The target was a bacterial Fe2OG dioxygenase domain-containing protein.

Target sequence: MYYLMGISLEEKIKKNFNLENSFDQVIINEYEPGQGISNHIDCVSCFEDIIISVSLLSSCVMQFSKDREQQEILLQPRSLLLLSGEARYHWKHGIKAVKNDKWSDTIIPRKRRISITFRKIKE

Starting nanobody (VHH), numbered sequentially along the chain: QVQLQESGGGLVQAGSSLRLACAATGSDAIIVFMGWYRQAPGKQRGMVAIIFISGVTLYADSVKGRFTISRDNAKNTVYLQMNSLKPEDTATYYCHAFVLPEEGGKYESGNYWGQGTQVTVSS

The predicted pose of the binder on its target:
């Protein structure tokens, strides 16, 4: 399973991404219940256009915000999130510092989660 | 320790097809992505195709539409179907995996490489 902001998720399964170089940065983050990260845009001057994040072990809800728009995505274990275009540059993303997520009228307890982020450093 | 075993290289004429296989062996490892890189004499090793644990695939521009990466999860094996081969596809092809240990595993995360398989395309 994978997610792309600003494009239909079902159509993104077949989309090829032009990646001219291998990733040269890998960041592994661990999240315990109650931990999060504030809404942000990854450094525009630091990293190239495409950012990939793989989720492992547990799920969490990720927040996306732009101006007056807000969206949420449930990041499931073994899923991939690709940020490009508008999602990379104009939507802030973050994870609330809570112990439970609300998703479609369901409460999902947070558990230990691993994220692996792949980026290419701008030269 | 994860070990990668490549097969399927050889000498073929331009326009022919080849199928490379890479079997990953090793216990208690989560393979975040696997793929193929290639290196021609006097050139840097470059990405050819990658498949992530989610099933998302990435390709170098030079092989899009001609090469297809696929995975057989039951065998921990990835395949590279190479169609419409050109002399410029001549290189040593290396299988690569980025691996994390499962919880409780004892080996480190990192990159693992096969020993390479030669693909030679004559005109």
């Amino acid at each position: 399973m994978y997610y792309l902001m600003g494009i239909s998720l079902e159509e993104k399964i077949k989309k090829n991404f032009n990646l001219e170089n291998s990733f040269d940065q890998v960041i592994i983050n661990e999240y315990e219940p109650g931990q999060g990260i504030s809404n942000h845009i990854d450094c525009v001057s630091c990293f190239e256009d495409i950012i990939i994040s793989v989720s492992l072990l547990s799920s969490c809800v990720m927040q996306f915000s732009k101006d007056r728009e807000q969206q949420e995505i449930l990041l499931q274990p073994r899923s991939l999130l690709l940020l490009s275009g508008e999602a990379r540059y104009h939507w802030k993303h973050g994870i609330k510092a809570v112990k439970n997520d609300k998703w479609s009228d369901t409460i999902i307890p947070r558990k230990r989660r691993i994220s692996i982020t792949f980026r290419k450093i701008k030269e | 320790q994860v070990q990668l075993q490549e097969s399927g290289g050889g000498l073929v004429q331009a326009g022919s097809s080849l199928r490379l296989a890479c079997a990953a062996t090793g216990s208690d490892a989560i393979i975040v992505f696997m793929g193929w890189y290639r290196q021609a004499p006097g050139k840097q090793r470059g990405m050819v195709a990658i498949i992530f644990i989610s099933g998302v695939t990435l390709y170098a521009d030079s092989v899009k539409g001609r090469f297809t990466i696929s995975r057989d999860n039951a065998k921990n094996t990835v395949y590279l179907q190479m169609n419409s081969l050109k002399p410029e596809d001549t290189a040593t092809y290396y299988c690569h995996a980025f691996v994390l240990p499962e919880e409780g595993g004892k080996y480190e995360s990192g990159n693992y490489w096969g020993q390479g398989t030669q693909v030679t395309v004559s005109s």

All structures and binding effects described here were computed, and none was measured.

## Round 1: F98L

The edit F98L shortened a CDR3 side chain that lay against the target's strand residues V26 and F118. The variant ranked better than the starting design and became the parent. L98 kept the contact with F118 and gave up the one with V26. A smaller hydrophobic side chain may have fitted more comfortably beside the target's ring, although the contacts alone did not explain the gain.

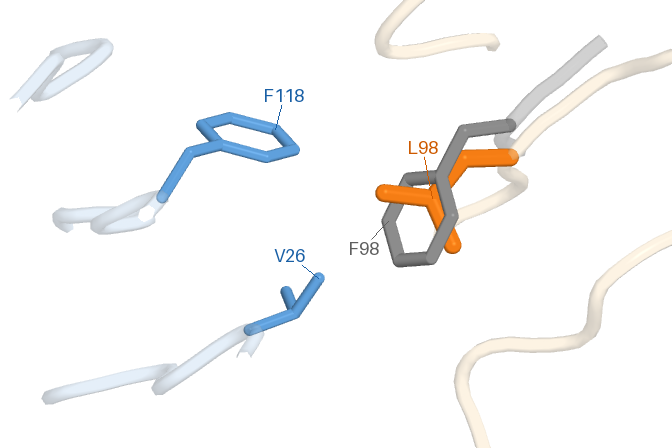
F98L beside target V26 and F118, with the old side chain in gray, the new one in orange and target residues in blue. These views use one predicted model apiece and draw its polar contacts as dashes; the text follows the consensus of the predictions, so the two can differ.

## Round 2: F52E

In CDR2, F52 rested on a hydrophobic patch formed by the target's I52, L80 and F118, and F52E replaced its ring with a carboxylate. Predicted affinity decreased sharply, and the parent was kept. The variant could not be placed reliably on the target. Burying a charge among nonpolar side chains costs hydration energy, which probably compounded the loss of the ring.

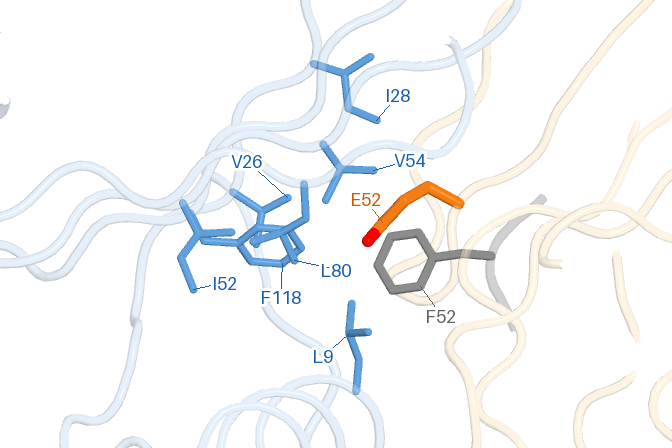
F52E with target L9, V26, I28, I52, V54, L80 and F118.

## Round 3: F52I

F52I offered the same patch of target I52, L80 and F118 a branched aliphatic side chain in place of phenylalanine. It ranked far worse than the parent and was discarded. Again, no dependable binding geometry emerged. Since isoleucine is nonpolar, the result suggested that the site needed the reach or flat shape of the ring as well as its hydrophobicity.

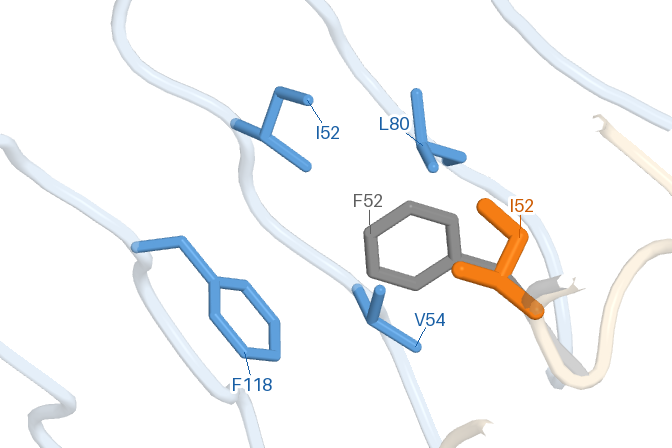
F52I laid onto the parent's pose, with target I52, V54, L80 and F118.

## Round 4: S54N and Y59R

Two CDR2 edits, S54N and Y59R, were made together. S54 lay against the target's S79 and L80 and shared a backbone-to-backbone hydrogen bond with its M1, whereas Y59 only grazed target L19. The pair was predicted to be very harmful, and neither edit was retained. The variant's position on the target was uncertain. Asparagine may have crowded the close backbone approach, or arginine may have disturbed the edge of the interface, but the effects could not be separated.

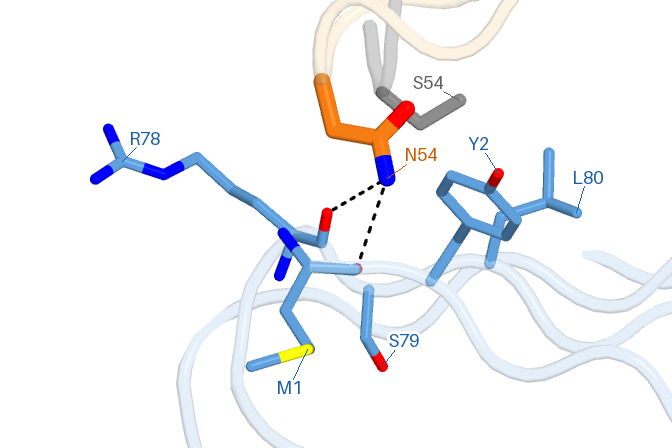
S54N with target M1, Y2, R78, S79 and L80.

## Round 5: L58R

L58R put a long, positively charged side chain at a CDR2 position where leucine packed against the target's L19. The variant was predicted to bind far worse, so the parent stood. No convincing complex was obtained. The leucine faced a nonpolar part of the target, where arginine would probably have struggled to find room and hydrogen-bonding partners.

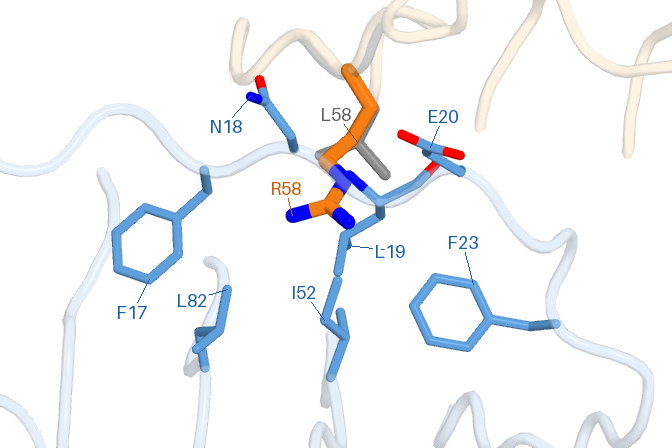
L58R laid onto the parent's pose, with target F17, N18, L19, E20, F23, I52 and L82.

## Round 6: F52L

With F52L, leucine replaced the binder's ring on target I52, L80 and F118. This edit was expected to hurt substantially and was rejected. Like the glutamate and isoleucine variants, it lacked a well-defined pose. Leucine branches farther from the backbone than isoleucine, so the similar results pointed to the missing aromatic ring as the common cause.

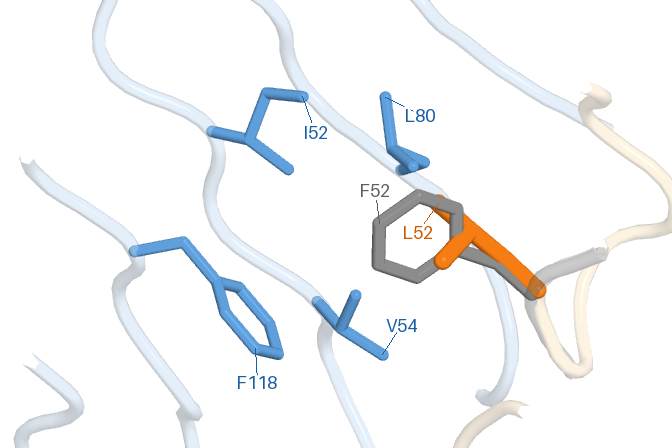
F52L laid onto the parent's pose, with target I52, V54, L80 and F118.

## Round 7: E103V

E103V removed a negative charge from CDR3, at a position that only brushed the target's loop residue R112. Predicted affinity increased, and the variant became the new parent. V103 made no persistent contact with the target, but the binder's Y107 now packed against target I114. The benefit therefore appeared to be indirect. Valine restricts the backbone more than glutamate does, and it may have favored a loop shape that brought the tyrosine onto the target.

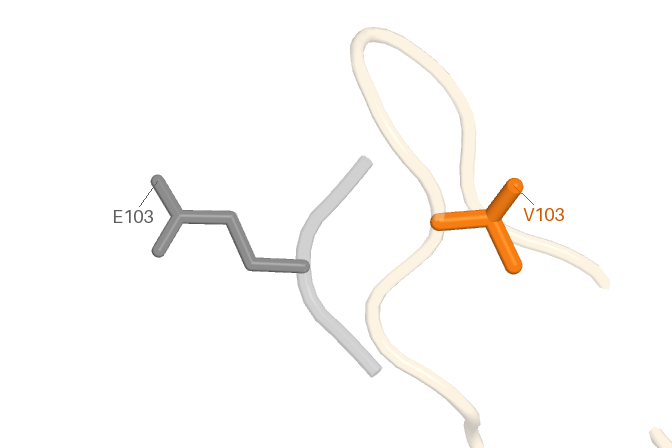
E103V, with the old binder laid onto the new pose and no target residue close enough to be drawn.

## Round 8: F33N and V99T

This round combined F33N in CDR1 with V99T in CDR3. F33 had packed against the target's F118, while V99 had no lasting contact with the target. Together the edits were predicted to be helpful, and both were carried into the next parent. N33 touched F118 only lightly, and T99 remained out of contact. The ring at binder position 33 was thus dispensable in this setting, perhaps because V32, F52 and L98 already covered target F118. The contacts did not account for the improvement, and neither edit could be credited alone.

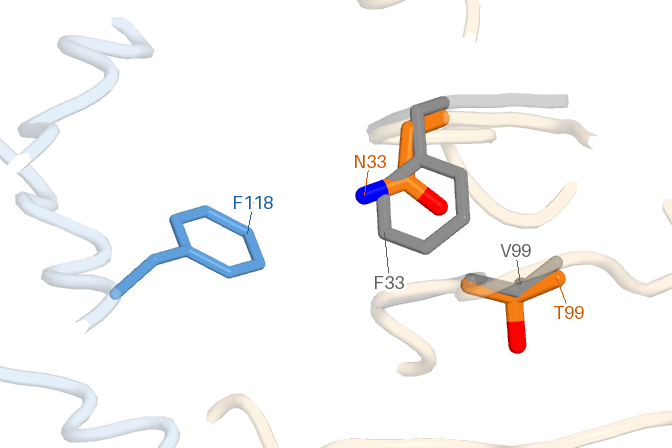
F33N and V99T with target F118.

## Round 9: E108Q

E108Q exchanged a CDR3 glutamate, in slight contact with the target's I28, for its neutral amide counterpart. The edit was predicted to be harmless but brought no clear gain, and it was not adopted. Q108 made the same glancing contact, suggesting that the charge mattered little at this peripheral position.

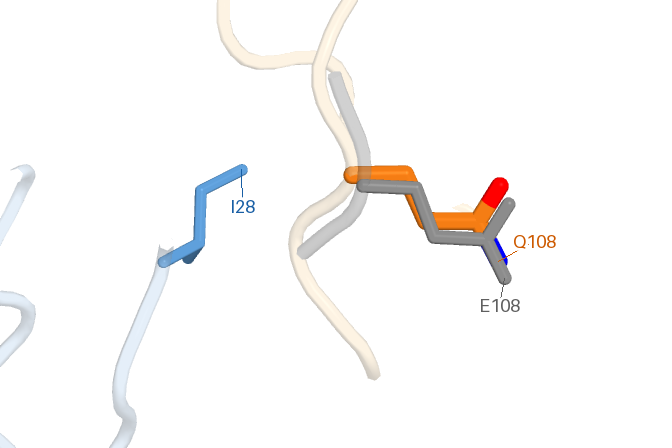
E108Q with target I28.

## Round 10: G110A

G110A added a methyl group to a CDR3 residue that had no regular contact with the target. The variant ranked about level with the parent, which was kept. A110 also stayed clear of the target. The loop apparently did not depend on glycine's flexibility here, and the methyl group found no target surface to cover.

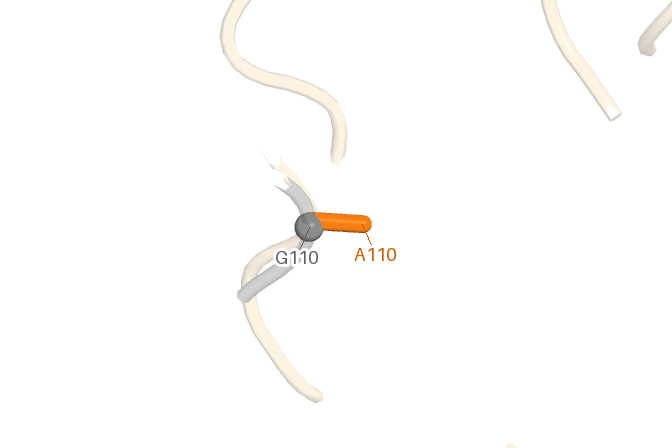
G110A, with no target residue close enough to be drawn.

## Round 11: L58F and K106Y

L58F in CDR2 and K106Y in CDR3 introduced aromatic rings at separate sites. In the parent, L58 lightly touched the target's L19, F23 and I52, and K106 skimmed its E30 and R112. The double variant was predicted to bind much worse and was set aside. F58 packed against target F17, L19, I52 and L82, while Y106 held no stable contact. The binder also shifted, and its S54 lost the backbone hydrogen bond to target M1. The larger residue at 58 may have gained local packing by displacing CDR2, although a contribution from K106Y could not be excluded.

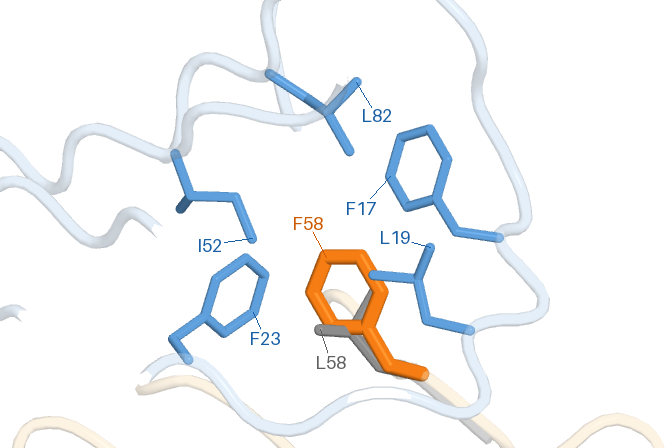
L58F with target F17, L19, F23, I52 and L82.

## Round 12: V32L

V32L lengthened a CDR1 side chain seated on the target's strand residues I116 and F118. A large decrease in predicted affinity followed, and the edit was dropped. The complex could no longer be modelled with confidence. Both residues are hydrophobic, so the likely difficulty was steric, with valine fitting a space too shallow for leucine.

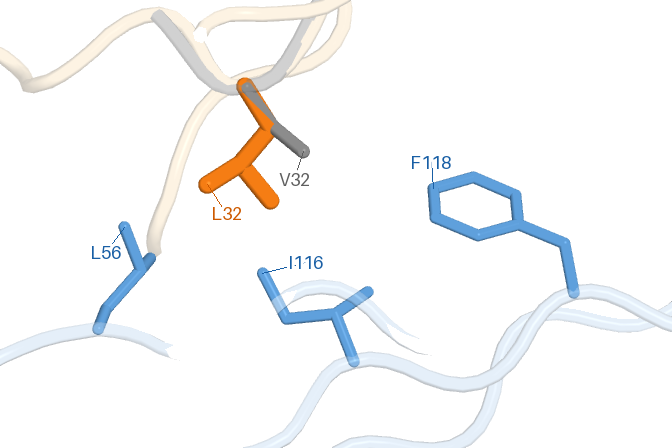
V32L laid onto the parent's pose, with target L56, I116 and F118.

## Round 13: L58R

L58R was tried again, now in a parent carrying E103V, F33N and V99T, where L58 made only light contact with target L19, F23 and I52. It ranked far worse here too and was not kept. Once more the binder had no reliable placement. Even a lightly touching residue can be hard to replace, and this one probably faced a space that was both nonpolar and limited in size.

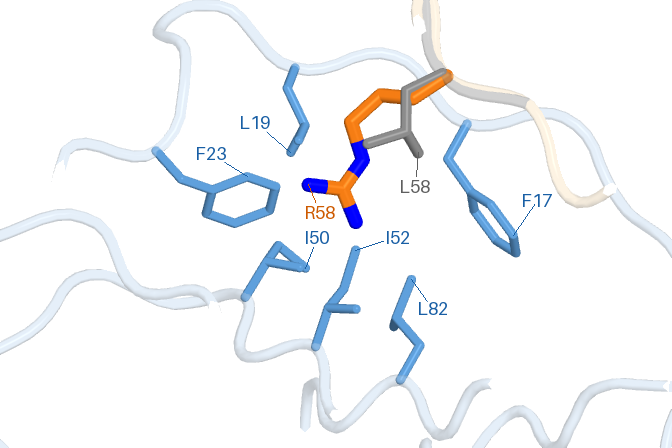
L58R laid onto the parent's pose, with target F17, L19, F23, I50, I52 and L82.

## Round 14: T57L and L98I

T57L changed a CDR2 residue that just reached the target's K14, and L98I changed the CDR3 leucine resting on target F118. The combination was expected to hurt considerably, leaving the parent in place. It yielded no trustworthy pose. Branching nearer the backbone at 98 may have spoiled the fit against F118, or leucine at 57 may have perturbed CDR2. Neither edit was tested alone.

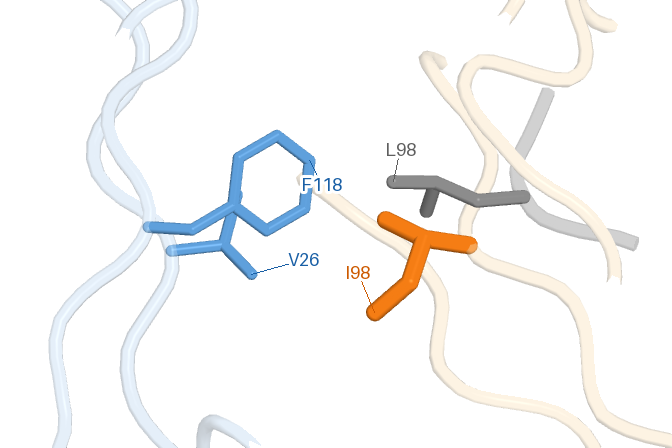
L98I with target V26 and F118.

## Round 15: V56W

V56W placed tryptophan at a CDR2 position where valine nestled against the target's Y2 and L80. The edit was predicted to be strongly harmful and was not carried forward. W56 spread across target E10, I13, K14, I52, L80 and L82. However, the binder's F52 lost its packing on target I52, and its S54 lost the backbone hydrogen bond to target M1. The bulky indole seemed to have won its own contacts at the expense of more valuable ones nearby.

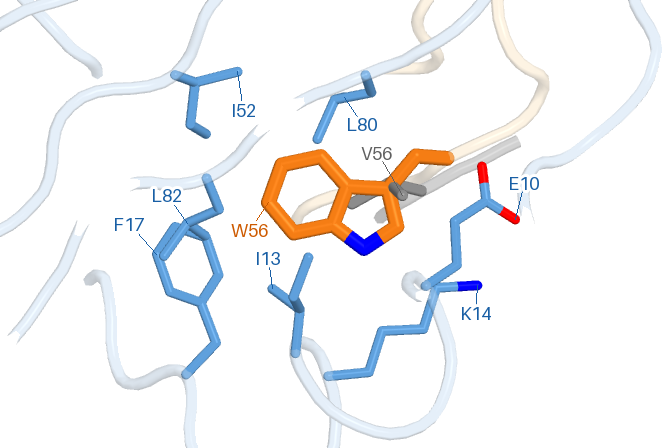
V56W with target E10, I13, K14, F17, I52, L80 and L82.

## Round 16: I53Q

I53Q substituted a polar amide for a CDR2 isoleucine that lay against the target's L56 and R78. The variant ranked far worse than the parent and was rejected. Its binding mode was left unresolved. Isoleucine probably covered the target's leucine and the aliphatic part of its arginine, a role poorly suited to the more flexible, hydrophilic glutamine.

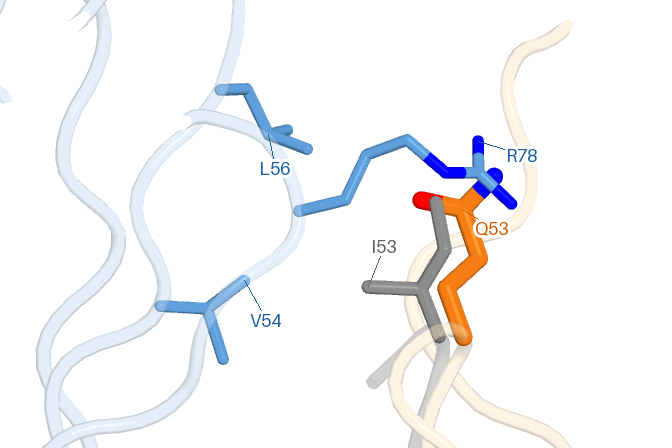
I53Q laid onto the parent's pose, with target V54, L56 and R78.

## The final design and the target's preferences

The best design was the parent established in round 8, carrying F33N, F98L, V99T and E103V. It ranked far better than the starting nanobody, and its interface was predicted with confidence.

Final sequence: QVQLQESGGGLVQAGSSLRLACAATGSDAIIVNMGWYRQAPGKQRGMVAIIFISGVTLYADSVKGRFTISRDNAKNTVYLQMNSLKPEDTATYYCHALTLPEVGGKYESGNYWGQGTQVTVSS

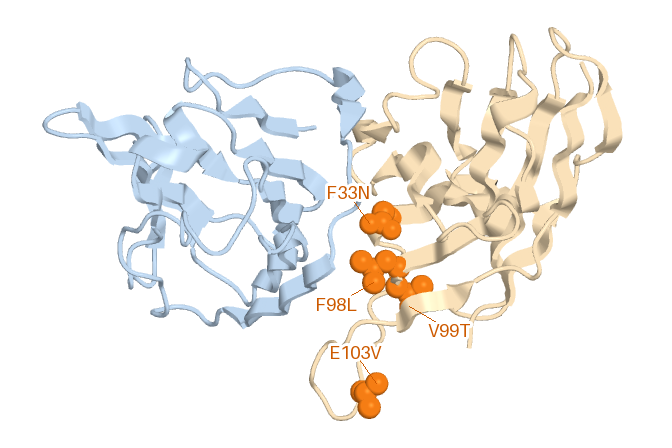
The whole final complex, with the target in pale blue, the binder in pale orange and side chains that differ from the start as orange spheres.

The predictions favored a closely fitted hydrophobic surface over the target's strands, with CDR2 carrying much of it. Binder position 52 preferred phenylalanine, which in the final design covered target I52, V54, L80 and F118. Around it, the favored binder residues were a nonpolar I53 against target L56 and R78, a compact V56 against target Y2 and L80, and leucine at 58. The small S54 held a backbone hydrogen bond to target M1, which was lost in both poorly ranked variants that retained a defined pose. In the other loops, valine at 32 suited target I116 and F118, and leucine at 98 suited target F118.

Further contacts, not tested by direct edits, surrounded this core. The binder's I30 packed on target L56, and its L100 on target I28 and I116. In the framework, M47 met target L19 and S22, while D61 hydrogen-bonded to target N18. CDR3 engaged target R112 through a salt bridge from E102 and a backbone hydrogen bond from G105. Its Y107 made a backbone hydrogen bond to target E30 and lay against target L57, R112 and I114.

The predictions argued against losing the ring at binder position 52, placing charged or polar side chains at 52, 53 or 58, and enlarging 32 or 56, even when added bulk created new contacts. They favored keeping the CDR2 fit intact and making changes around it, notably the smaller leucine at 98 and valine in place of glutamate at 103.